Editing a nanobody against the twitching motility protein PilT

The surface this nanobody covers on PilT, from Oscillospiraceae, consists of one face of a helix, the strands beside it and a loop at the end of the target chain. Structures and outcomes alike are computed, so they describe predicted interface quality and have not been tested by experiment. Numbering runs sequentially along each chain, without an antibody scheme.

The target sequence, possibly one domain of the protein, is: MLQLIAGSKGTGKTKKIVGQAKAAVSQTDGKVAFIEKGAELTYDLPHDVRLFNTDDYDIGGAEAFYGFLAGIAASDYDVKHIFVDSVVKIVGDNTALVTEFVEKVDRLARKQEIEIVMTLSRDASEFSENINRFIVTNLA

The starting nanobody is: QVQLVESGGGLVQPRGSLRLSCAASGFTSSIFLMSWYRQAPGKEREMVSTIILSFGGTNYSDSVKGRFTISRDNAKNTVYLHMNSLKPEDTAVYYCNADYKYGSPWGQGTQVTVSS

Initially, the binder's CDR1 lies across the target's Q3, Q20 and V136, and CDR2 follows the helix from Q20 to Q27. CDR3 runs along the terminal loop, its D99 forming a salt bridge with the target's K16. A script chooses the edits, and each variant is compared with the reference, the best design so far.

The first variant, G to I at position 57 with K to Y at position 101, is strongly disfavored by the calculation. In the reference, G57 in CDR2 grazes the target's A23 and Q27, while K101 in CDR3 hydrogen bonds to the target backbone at N132 and V136. The variant has no reliable placement, so neither edit can be singled out.

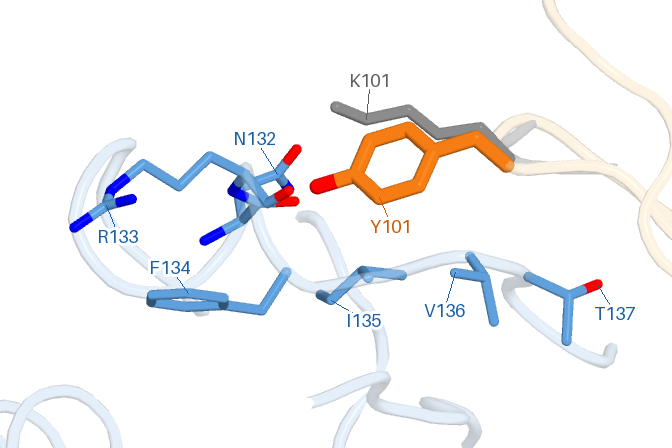
K to Y at position 101, overlaid on the reference pose near target N132 and V136, with the old side chain gray, the new one orange and target residues blue. In every panel, a dashed line is a polar contact in that particular model; a bond that most other predictions lack is treated as absent in the text.

Combining G to E at position 57 with Y to N at position 100 is also strongly disfavored. The binder's Y100 bonds to the target's T137 through its backbone, which asparagine could also do, yet no dependable pose emerges. Either the lost ring or a charge beside the target's A23 could be responsible.

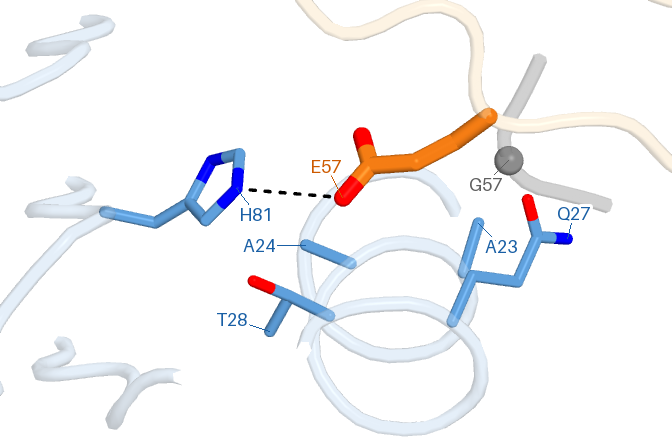
G to E at position 57, with target A23, A24 and Q27.

With I to F at position 52 and G to A at position 56, both in CDR2, the calculation favors the variant, and it becomes the reference. F52 keeps isoleucine's contacts with the target's Q20 and A23 and adds G19, while A56 still only skims Q27. Glycine leaves a helix surface open, which plausibly suits a flat ring, although the edits are not tested separately. Nearby contacts rearrange, and the binder's F32 reaches the target's I5.

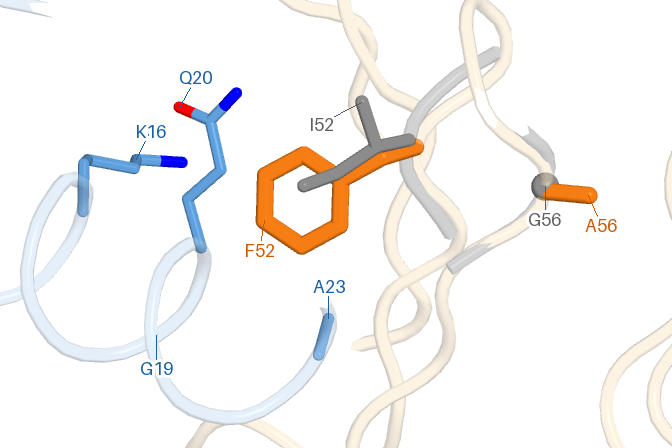
I to F at position 52 and G to A at position 56, with target G19, Q20 and A23.

G to L at position 57, on its own, is favored and carried forward. Where glycine hardly met the helix, leucine rests against the target's A23, A24 and Q27, probably supplying nonpolar bulk over the small alanines. The binder's F52 and F55 give up their alanine contacts, while T58 gains hydrogen bonds to the target's Q27.

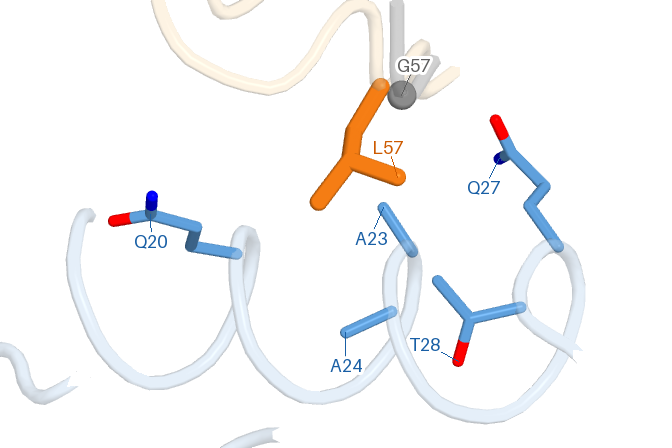
G to L at position 57, with target A23, A24 and Q27.

The calculation strongly disfavors F to H at position 52 together with T to V at position 58, and cannot place the variant with confidence. Histidine is more polar than the ring covering the target's G19 and Q20, and valine lacks the hydroxyl that threonine offers to Q27. Either change could matter.

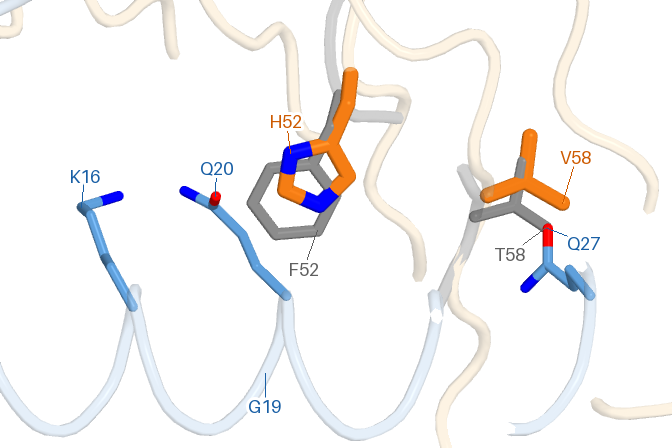
F to H at position 52 and T to V at position 58, with target G19, Q20 and Q27.

F to M at position 55 is favored, giving a new reference. This CDR2 side chain trades contact with the target's Q3 for H81 and keeps E115, while the binder's L57 loses Q27. Flexible methionine may fit against these strands more easily than a rigid ring.

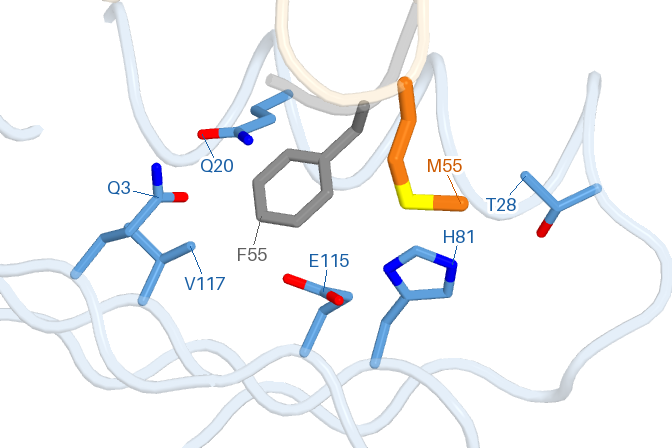
F to M at position 55, with target Q3, H81 and E115.

For L to F at position 33, in CDR1, the result is strongly disfavored. Leucine only brushes the target's K16, whereas phenylalanine presses against I5 and K16. Meanwhile the binder's M55 leaves the target's H81, and N59 loses its hold on G19, including a hydrogen bond. The ring seems to gain local contact at the expense of the way CDR2 sits.

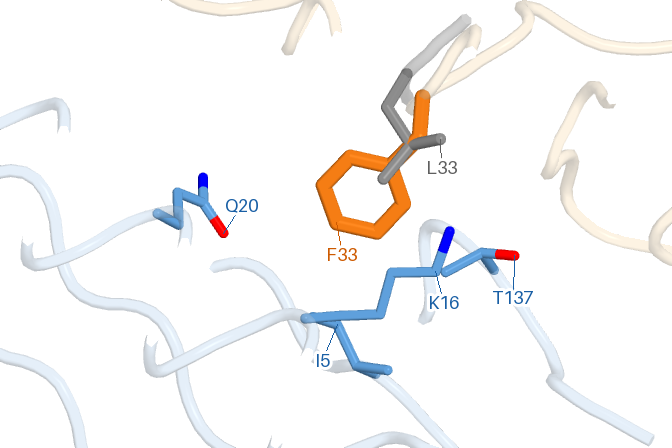
L to F at position 33, with target I5 and K16.

A variant with L to H at position 57 and D to P at position 99 is strongly disfavored and yields no trustworthy pose. It puts a polar ring where leucine covered the target's A23 and A24, and removes the charge that paired with K16. Proline also constrains the CDR3 backbone, so several causes are possible.

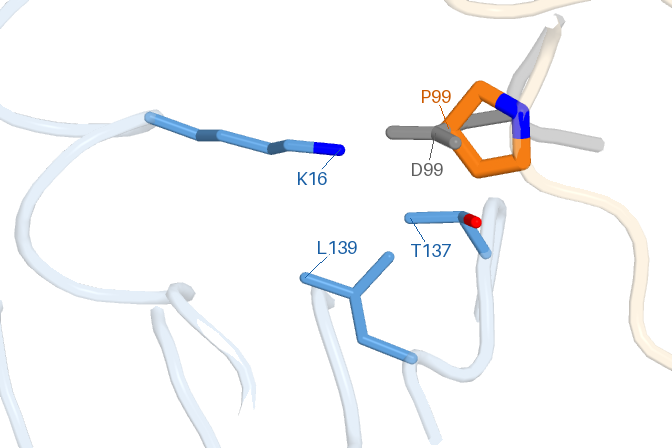
D to P at position 99, overlaid on the reference pose near target K16, T137 and L139.

F to V at position 52 with S to R at position 104 is strongly disfavored too. In CDR3, arginine hydrogen bonds to the target's T137 and N138, where serine merely grazed L139. Valine, however, has no lasting contact in place of the ring on G19 and Q20. The pose shifts, and the binder's N59 and Y100 lose their bonds to the target. New hydrogen bonds evidently need not improve the interface as a whole.

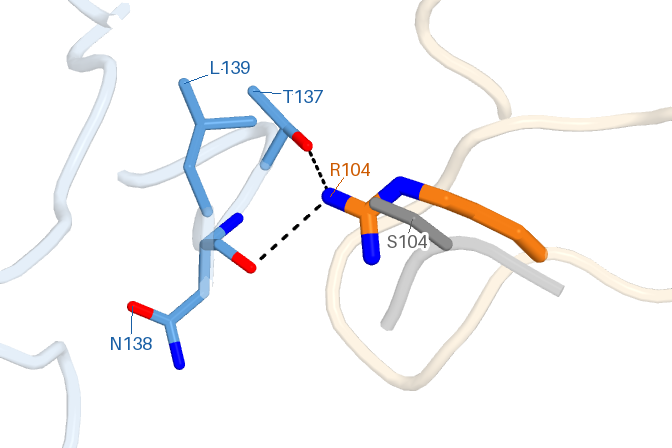
S to R at position 104, with target T137, N138 and L139.

Together, L to A at position 33 and N to D at position 59 are favored, and both enter the reference. A33 has no persistent target contact, and D59 in CDR2 stays against the target's G19 without asparagine's hydrogen bond. The gains lie elsewhere: the binder's F32 meets the target's Q20, F52 reaches K16, and K101 bonds to the I135 backbone. A smaller residue at 33 may let its neighbors settle, but the two edits' contributions cannot be separated.

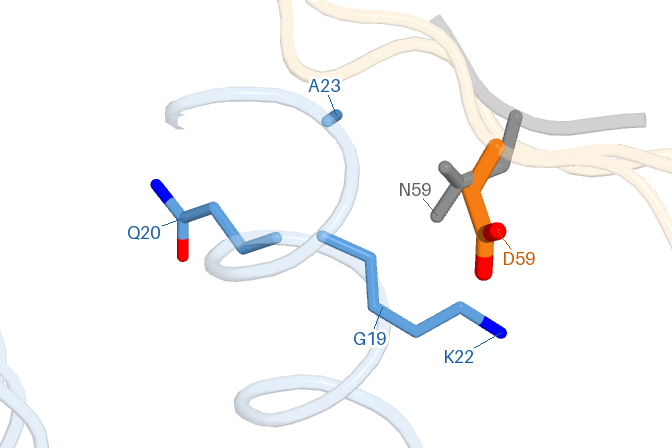
N to D at position 59, with target G19, K22 and A23.

L to I at position 57 is disfavored by the calculation. Isoleucine retains the target's A23 and A24 and adds Q27, so the contacts do not explain the result. Its branching closer to the backbone may suit this loop less well.

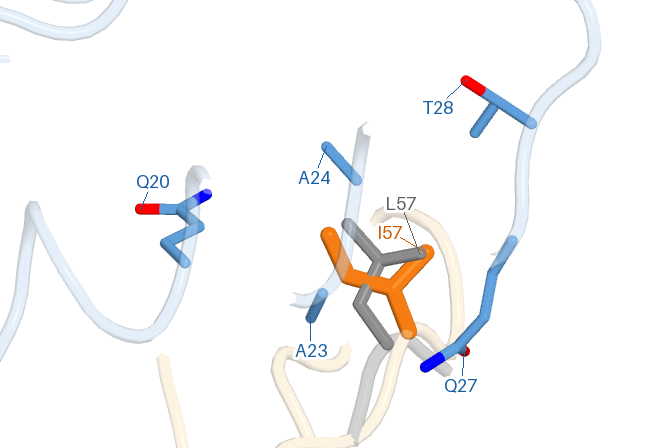
L to I at position 57, with target A23, A24 and Q27.

Pairing F to R at position 52 with S to G at position 104 gives a strongly disfavored variant that cannot be placed reliably. Arginine brings a positive charge to where the ring touched the target's K16, G19 and Q20, so repulsion from K16 is plausible. Serine only skimmed T137 and L139, but glycine could also loosen CDR3.

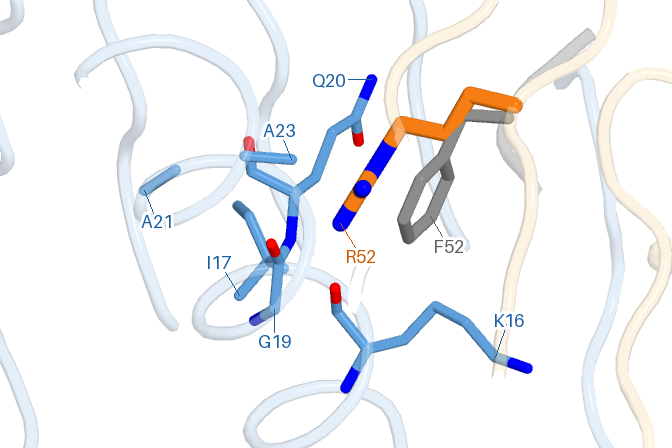
F to R at position 52, overlaid on the reference pose near target K16, G19 and Q20.

The calculation strongly disfavors K to S at position 101. Serine keeps bonds to the target backbone at I135 and V136 but loses those at N132 and N138, and the binder's D99 slips off the target's L139. Lysine's long side chain probably reaches the N132 carbonyl and helps hold CDR3 along the loop.

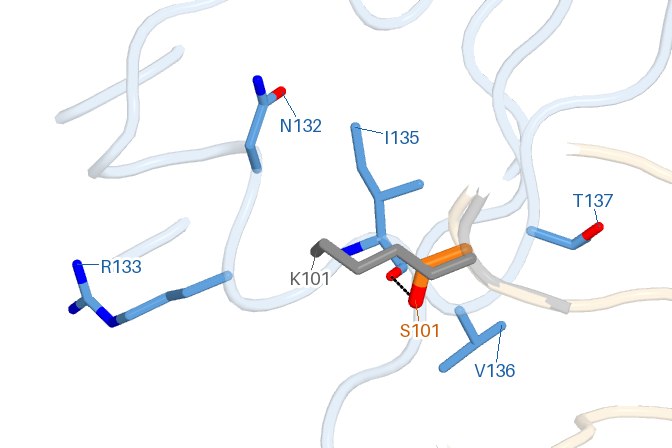
K to S at position 101, with target N132, I135 and V136.

F to W at position 32, in CDR1, is neither favored nor disfavored, so phenylalanine stays. Both rings touch the target's I5, V136 and T137. Tryptophan exchanges Q20 for K16 while the binder's F52 loses K16, which suggests that the larger ring simply redistributes contact.

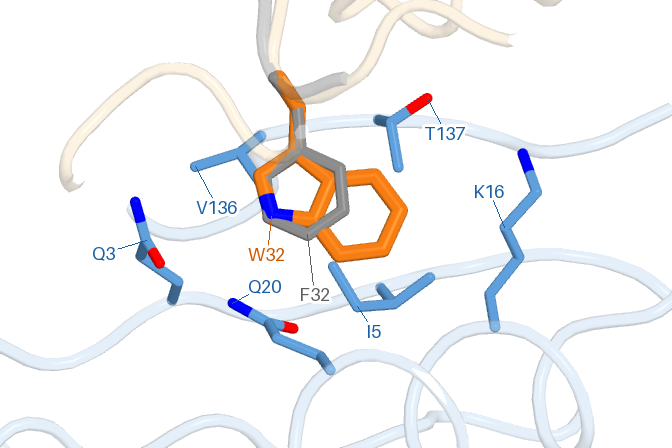
F to W at position 32, with target I5, K16, Q20 and V136.

A to H at position 56 with D to T at position 99 is strongly disfavored, and no credible pose results. Histidine adds bulk where alanine lightly touched the target's Q27, and threonine cannot form aspartate's salt bridge with K16. Losing that bridge is a plausible cause, though it is not isolated here.

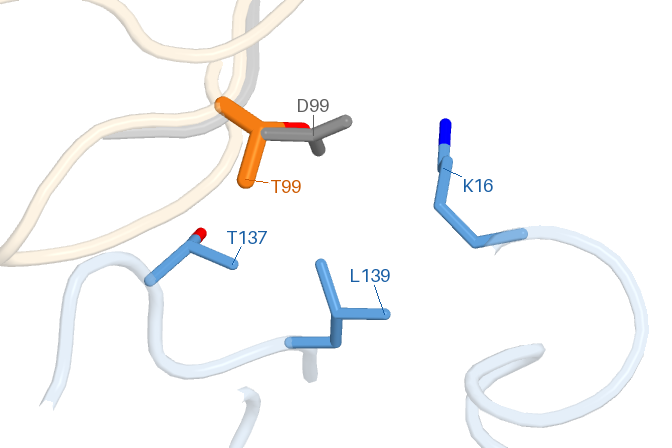
D to T at position 99, overlaid on the reference pose near target K16, T137 and L139.

The best design overall carries A33, F52, M55, A56, L57 and D59. The calculation strongly favors it over the start, and its interface is predicted with confidence.

Its sequence is: QVQLVESGGGLVQPRGSLRLSCAASGFTSSIFAMSWYRQAPGKEREMVSTIFLSMALTDYSDSVKGRFTISRDNAKNTVYLHMNSLKPEDTAVYYCNADYKYGSPWGQGTQVTVSS

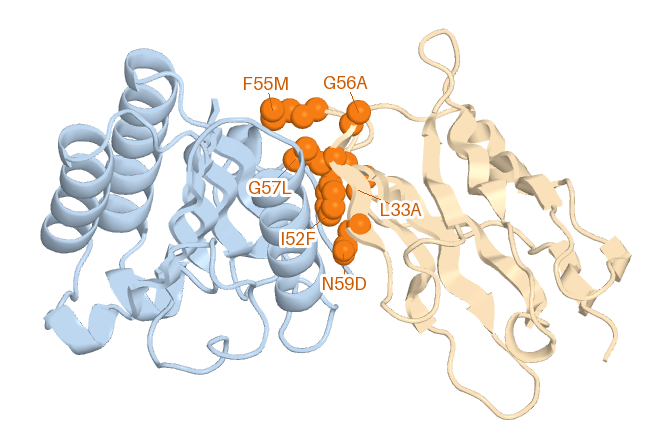
The final complex, with the target pale blue, the binder pale orange and side chains that differ from the start as orange spheres.

On this target, the predictions favor nonpolar cover from CDR1 and CDR2, with polar anchoring from CDR3. That means an aromatic at binder position 32 over the target's I5 and V136, phenylalanine at 52 over G19 and Q20, methionine at 55 against H81, and leucine at 57 on A23 and A24. The binder's T58 bonds to the target's Q27, and S35 and D99 engage K16. Its Y100 and K101 secure the terminal loop, largely through backbone bonds.

Single edits argue against a ring at binder position 33, isoleucine at 57 and shortening K101 to serine. The predictions also disfavor every variant that replaces F52 or D99, or puts a polar residue at 57, although that evidence comes only from paired edits.